# Reshaping a minibinder against a Cohnella DUF402 protein

A tyrosine on a helix lies at the heart of this site on a DUF402 domain-containing protein from Cohnella, with loops alongside. A 77-residue minibinder meets it with a set of beta strands. The structures and binding effects described here come from modelling, and none is an experimental result.

Target sequence: MENADTRTFTEHAIKYDGTKKSYPCVRLRQSGDELVLLHKVREAFCMKQGDEELCIPAGAYTVAYYWLDRPYNAYYWLNPEGVYLGTYFNLVERTVVTDDAVTFHDMIVDVLAMPDGSYVVLDEEELPSPMPEFEGGSVERHLKALTDSISDTMRYLDRETYRLIASGSIR

Starting binder: GEVRVSLERYRNHDGRLVFVVHARLGGLLVSFLVRLDARLEIASVRILKKNDPRAPDEDLRRMEEEVVREVRAELAR

The tyrosine is the target's Tyr162, followed along the helix by Arg163, Ile165, Ala166 and Ser167. Each mutant is made from, and compared with, the working design, meaning the best so far. Changed residues always belong to the binder, and the residues they touch to the target.

## Tyr10 to Trp, Arg46 to Phe, Lys50 to Glu

Tyr10, on the first strand, rests against Arg163 and Ala166. On the fourth strand, Arg46 grazes Glu81 and Lys50 grazes Pro115. Predicted binding is greatly reduced, and the mutant cannot be placed reliably. The larger ring may crowd the helix, though either lost positive charge could also matter.

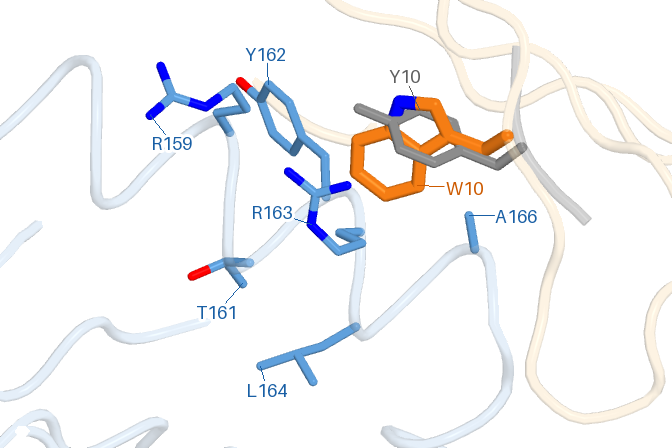
Tyr10 to Trp, overlaid on the earlier pose near Arg163 and Ala166, with the old side chain gray, the new one orange and target residues blue. The close-ups each come from a single predicted structure, whose polar contacts are dashed; the description keeps to bonds found in a majority of the models.

## Glu8 to Ala, Val18 to Leu, Arg46 to Asn

Val18, on the second strand, packs against Ala166, while Glu8 has no lasting contact and Arg46 only brushes Glu81. This mutant sharply reduces predicted binding. Its position is uncertain, but leucine may be too long for the space beside Ala166.

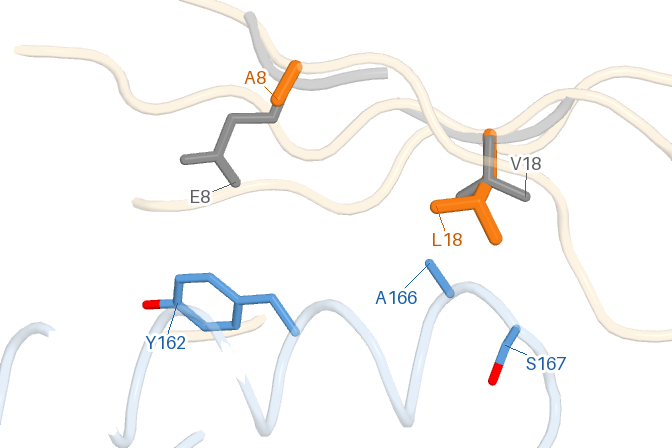
Val18 to Leu and Glu8 to Ala, overlaid on the earlier pose near the target's Tyr162, Ala166 and Ser167.

## Arg35 to Trp, Ile47 to Tyr

Arg35, on the third strand, skims Ile165 and Ala166, and Ile47, on the fourth, skims Gly82 and Val83. Predicted binding is much reduced. Trp35 just reaches Ile165 and Tyr47 keeps the same faint contacts, so the rings add little packing. The contacts do not explain so large a drop.

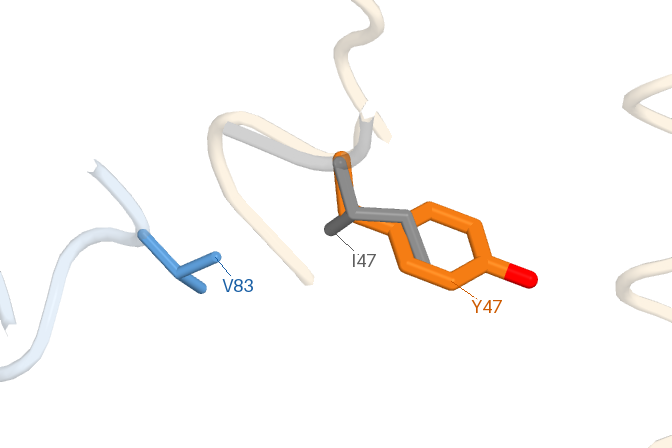
Ile47 to Tyr beside the target's Val83.

## His13 to Asp, Arg46 to Lys, Val67 to Ala

His13, in a loop, forms two hydrogen bonds to the backbone of Ser167, one from its own backbone. Arg46 grazes Glu81, and Val67, in the binder's helix, makes no steady contact. Predicted binding is improved, and this becomes the working design.

Asp13 keeps the backbone-to-backbone bond, Lys46 and Ala67 have no lasting contacts, and the unchanged Arg35 gains a hydrogen bond to the backbone of Ala166. The binder may sit better against the helix, but no single change can be credited.

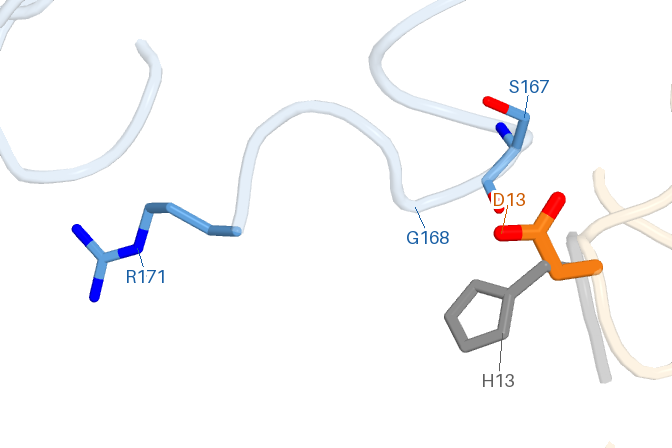
His13 to Asp near the target's Ser167, Gly168 and Arg171.

## Asn12 to His, Leu48 to Arg

Asn12 lies against Ser167. Leu48, on the fourth strand, packs against Tyr162 and Ile165 while its backbone bonds to that of Tyr84. The mutant shows greatly reduced predicted binding and no dependable pose. Placing a charge against those two largely nonpolar side chains is a plausible cost.

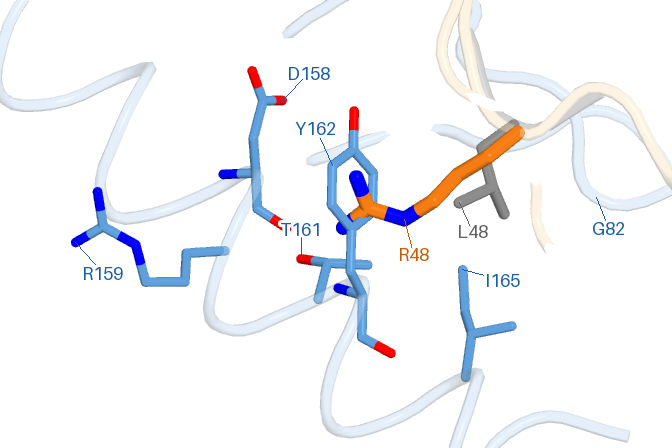
Leu48 to Arg, overlaid on the earlier pose near the target's Gly82, Tyr162 and Ile165.

## His22 to Phe, Asn51 to Leu

His22, on the second strand, contacts Tyr162, and the loop residue Asn51 brushes Pro115 and Asp116. Predicted binding is reduced by a wide margin.

Yet Phe22 still meets Tyr162, Leu51 packs against Asp116 and bonds with it backbone to backbone, and the binder's Ser31 gains a hydrogen bond to Tyr162. These contacts leave the loss unexplained, a reminder that extra contacts need not make a better design.

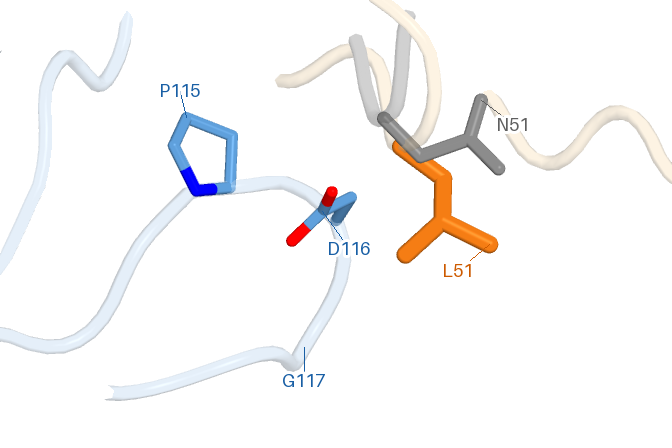
Asn51 to Leu beside the target's Pro115, Asp116 and Gly117.

## Leu48 to Gln, Lys49 to Arg

Leu48 leans on Tyr162 and Ile165, and Lys49 lies along Tyr84 and forms a salt bridge with Asp158. Together the changes strongly reduce predicted binding, leaving the pose unresolved. Glutamine brings a polar amide to a nonpolar contact, and arginine, though still positive, may not fit as lysine does.

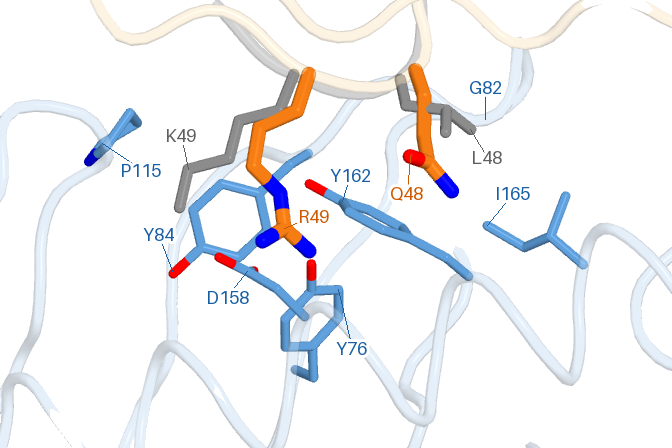
Leu48 to Gln and Lys49 to Arg, overlaid on the earlier pose near the target's Tyr84, Asp158, Tyr162 and Ile165.

## Tyr10 to Ser, Arg11 to Ile

Tyr10 covers Arg163 and Ala166, whereas Arg11 makes only glancing contact with Ala166 and Ser167. Predicted binding is heavily reduced, and no reliable complex emerges. Serine probably cannot replace the ring's broad packing surface.

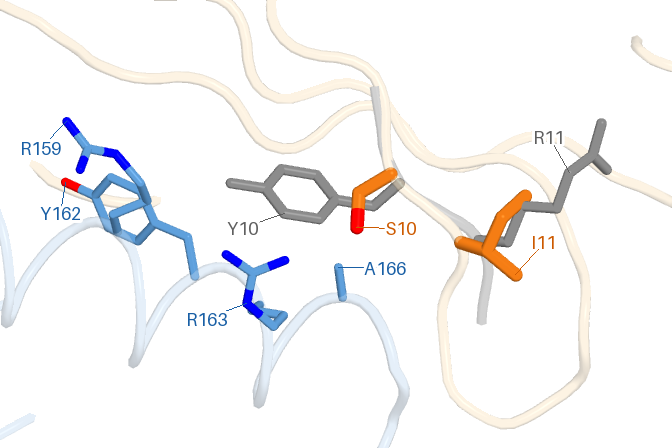
Tyr10 to Ser and Arg11 to Ile, overlaid on the earlier pose near the target's Tyr162, Arg163 and Ala166.

## Arg11 to Glu, Asp13 to Pro

Arg11 grazes Ala166 and Ser167, and Asp13 holds the backbone bond to Ser167. The pair improves predicted binding and is carried into the working design.

Neither new residue touches the target steadily, and proline has no backbone NH to donate. The binder's Asn12, however, now bonds to the backbone of Ala166. Proline may stiffen the loop, or glutamate may suit a helix bearing arginines; their effects cannot be separated.

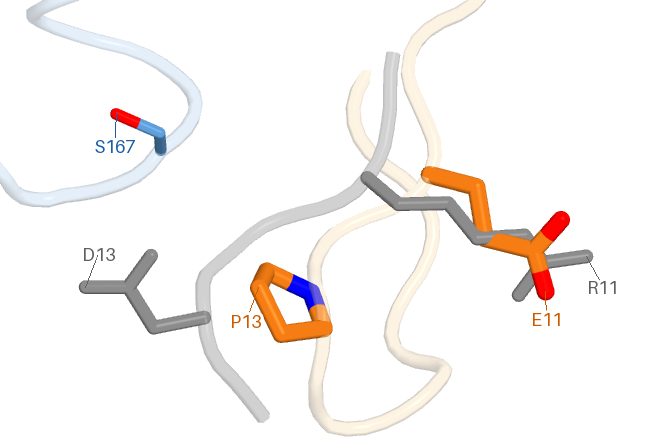
Asp13 to Pro and Arg11 to Glu near the target's Ser167.

## Leu48 to Lys, Lys49 to Asn, Lys50 to Leu

These neighbours supply the packing on Tyr162 and Ile165, the salt bridge to Asp158 and a light touch on Pro115, respectively. Predicted binding is severely reduced, with no trustworthy pose. The likely problem is that charge moves onto the nonpolar contact and away from its acidic partner.

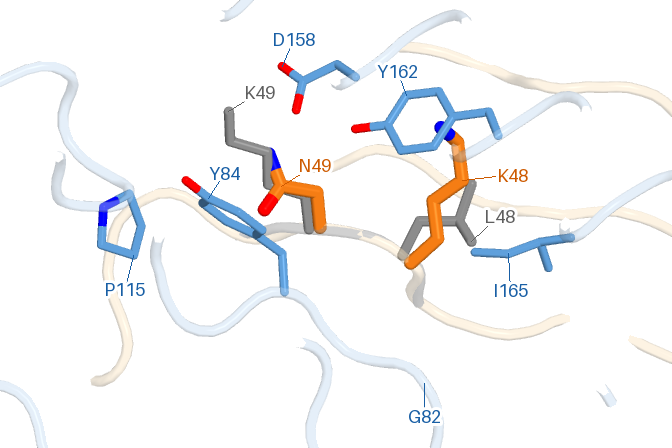
Leu48 to Lys and Lys49 to Asn, overlaid on the earlier pose near the target's Tyr84, Asp158, Tyr162 and Ile165.

## Leu48 to Ala, Lys50 to His, Asn51 to Asp

Leu48 fills the space by Tyr162 and Ile165, while Lys50 and Asn51 skirt the loop around Pro115. The result is a large reduction in predicted binding and an uncertain placement. Alanine is nonpolar but probably too short, and Asp51 may also repel Asp116.

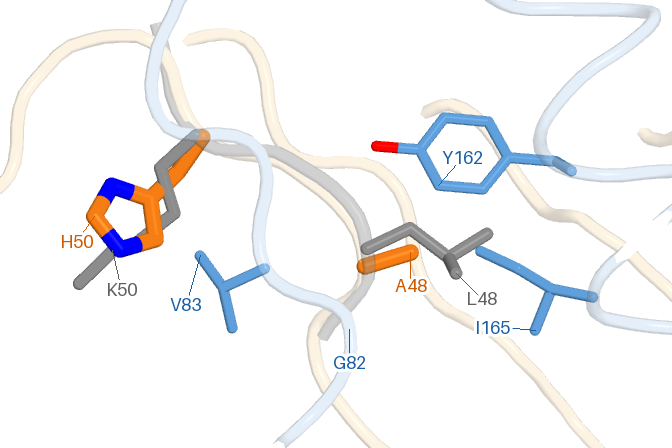
Leu48 to Ala and Lys50 to His near the target's Gly82, Val83, Tyr162 and Ile165.

## Asn12 to Val, Lys49 to Met

Asn12 bonds to the backbone of Ala166, and Lys49 engages Tyr84 and Asp158. Predicted binding is far reduced, and the model finds no convincing arrangement. Methionine resembles lysine's stem but cannot form a salt bridge, and valine lacks asparagine's polar tip; either loss could contribute.

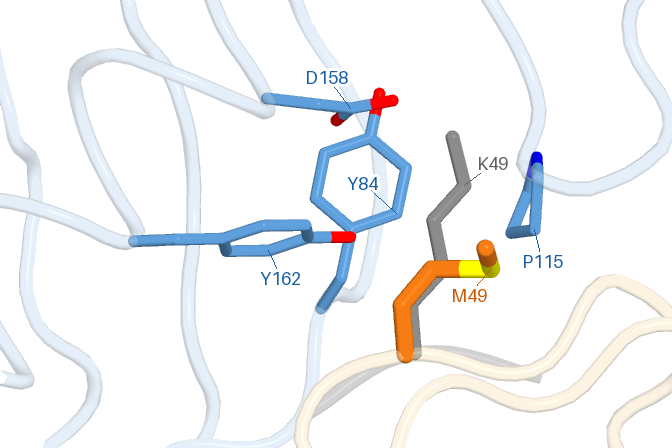
Lys49 to Met, overlaid on the earlier pose near the target's Tyr84, Pro115, Asp158 and Tyr162.

## Lys46 to Gly, Lys50 to Trp, Asn51 to Ile

Lys46 has no steady partner, Lys50 brushes Pro115, and Asn51 brushes Pro115 and Asp116. With these changes, predicted binding is greatly reduced.

Ile51 packs against Pro115 and Asp116, Trp50 grazes Val83 and Pro115, and the binder's Tyr10 reaches Tyr162. However, Leu33 and Arg35 lose their hold on Ala166, and Leu48 leaves Ile165. Bulk at the edge, or a strand loosened by glycine, may shift the binder on the helix.

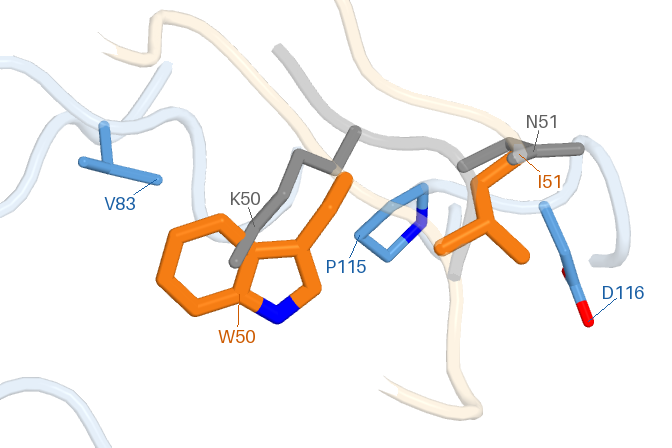
Asn51 to Ile and Lys50 to Trp beside the target's Val83, Pro115 and Asp116.

## Tyr10 to Lys, Leu48 to Phe

Tyr10 packs against Arg163 and Ala166, and Leu48 against Tyr162 and Ile165. Replacing both reduces predicted binding steeply and leaves the pose in doubt. Lysine may be repelled by Arg163, and phenylalanine may be too broad for leucine's place.

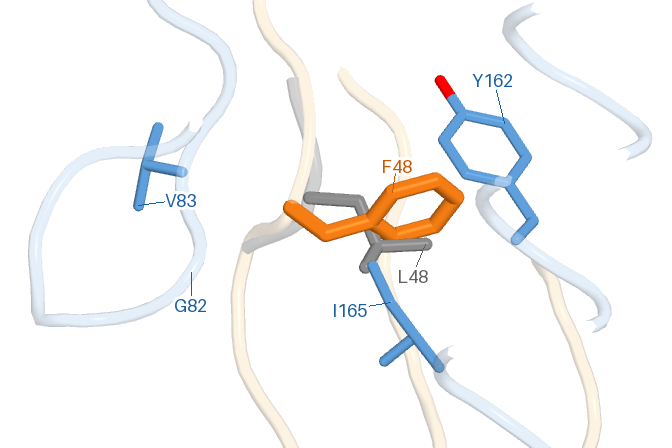
Leu48 to Phe, overlaid on the earlier pose near the target's Gly82, Val83, Tyr162 and Ile165.

## Val18 to Glu, Lys49 to Arg

Val18 sits against Ala166, and Lys49 spans Tyr84 and Asp158. Predicted binding is very much reduced, without a reliable pose. Burying a carboxylate against alanine's methyl group is probably costly. Arginine at 49 again comes with another change, so its own effect remains unknown.

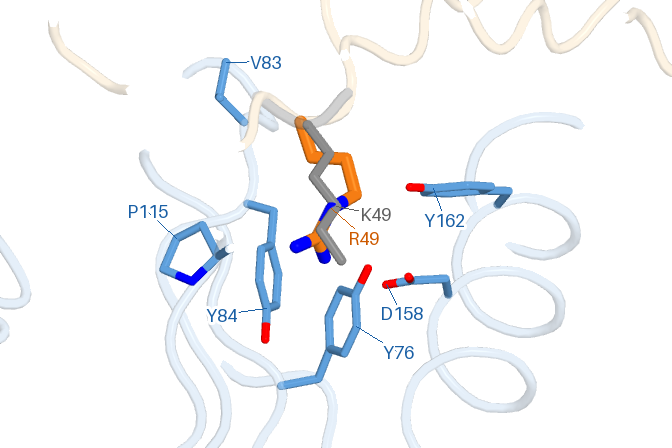
Lys49 to Arg, overlaid on the earlier pose near the target's Tyr84, Pro115, Asp158 and Tyr162.

## Pro13 to Asp, Ser31 to Asp

Pro13 has no lasting contact, and Ser31, on the third strand, rests against Tyr162. Predicted binding is improved, and both changes enter the working design.

Asp13 restores the backbone bond to Ser167 and packs against it, although Asn12 loses its bond to Ala166. Asp31 keeps the packing on Tyr162 and adds a hydrogen bond, plausibly because a carboxylate is a good acceptor for the tyrosine's hydroxyl. Either change, or both, may account for the gain.

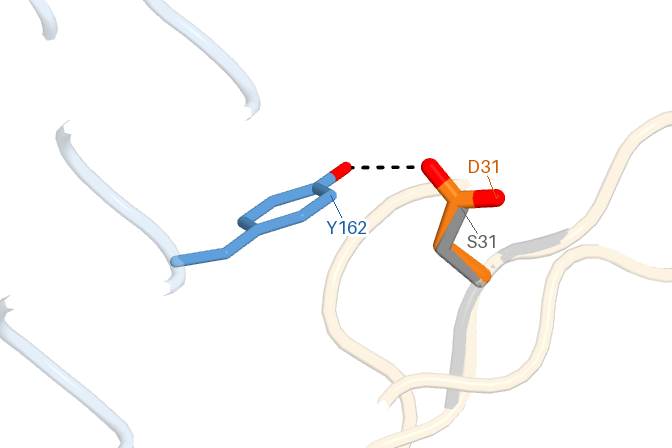
Ser31 to Asp beside the target's Tyr162.

## What the target wants from a binder

This last mutant is the best overall, with a confidently modelled interface and predicted binding far improved over the start. It carries Arg11 to Glu, His13 to Asp, Ser31 to Asp, Arg46 to Lys and Val67 to Ala.

Final binder: GEVRVSLERYENDDGRLVFVVHARLGGLLVDFLVRLDARLEIASVKILKKNDPRAPDEDLRRMEEEAVREVRAELAR

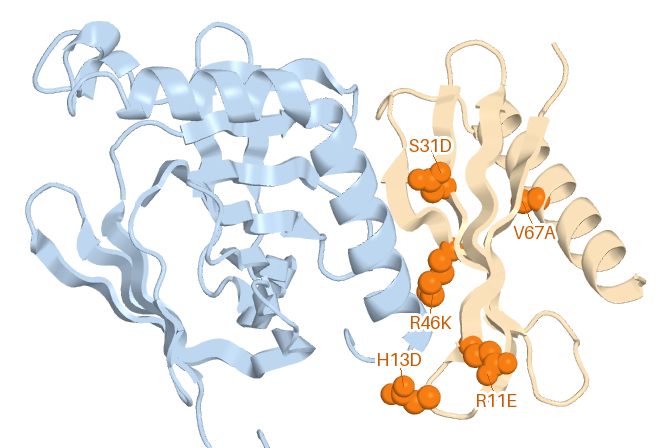
The final complex, with the target pale blue, the binder pale orange and side chains that differ from the start as orange spheres.

The predictions favor close packing along the target's helix: a tyrosine at binder position 10 over Arg163 and Ala166, compact nonpolar Val18 and Leu33 at Ala166, and Val20 at Tyr162. On the fourth strand they favor Leu48 against Tyr162 and Ile165, its backbone paired with Tyr84, and Lys49 bridging to Asp158.

Polar contacts surround this core in the favored design. Asp31 bonds to Tyr162, Arg35 to the backbone of Ile165 and Ala166, and Asn12 and Asp13 meet Ser167. Position 13 is the adaptable one, since both aspartate and proline appear in mutants with improved predicted binding.

The predictions argue against resizing or adding charge at 10, 18 and 48, replacing Lys49, and putting bulky nonpolar groups at 35, 47, 50 or 51. Because every mutant combines changes, these are patterns across mutants, and the share of any one residue is an inference.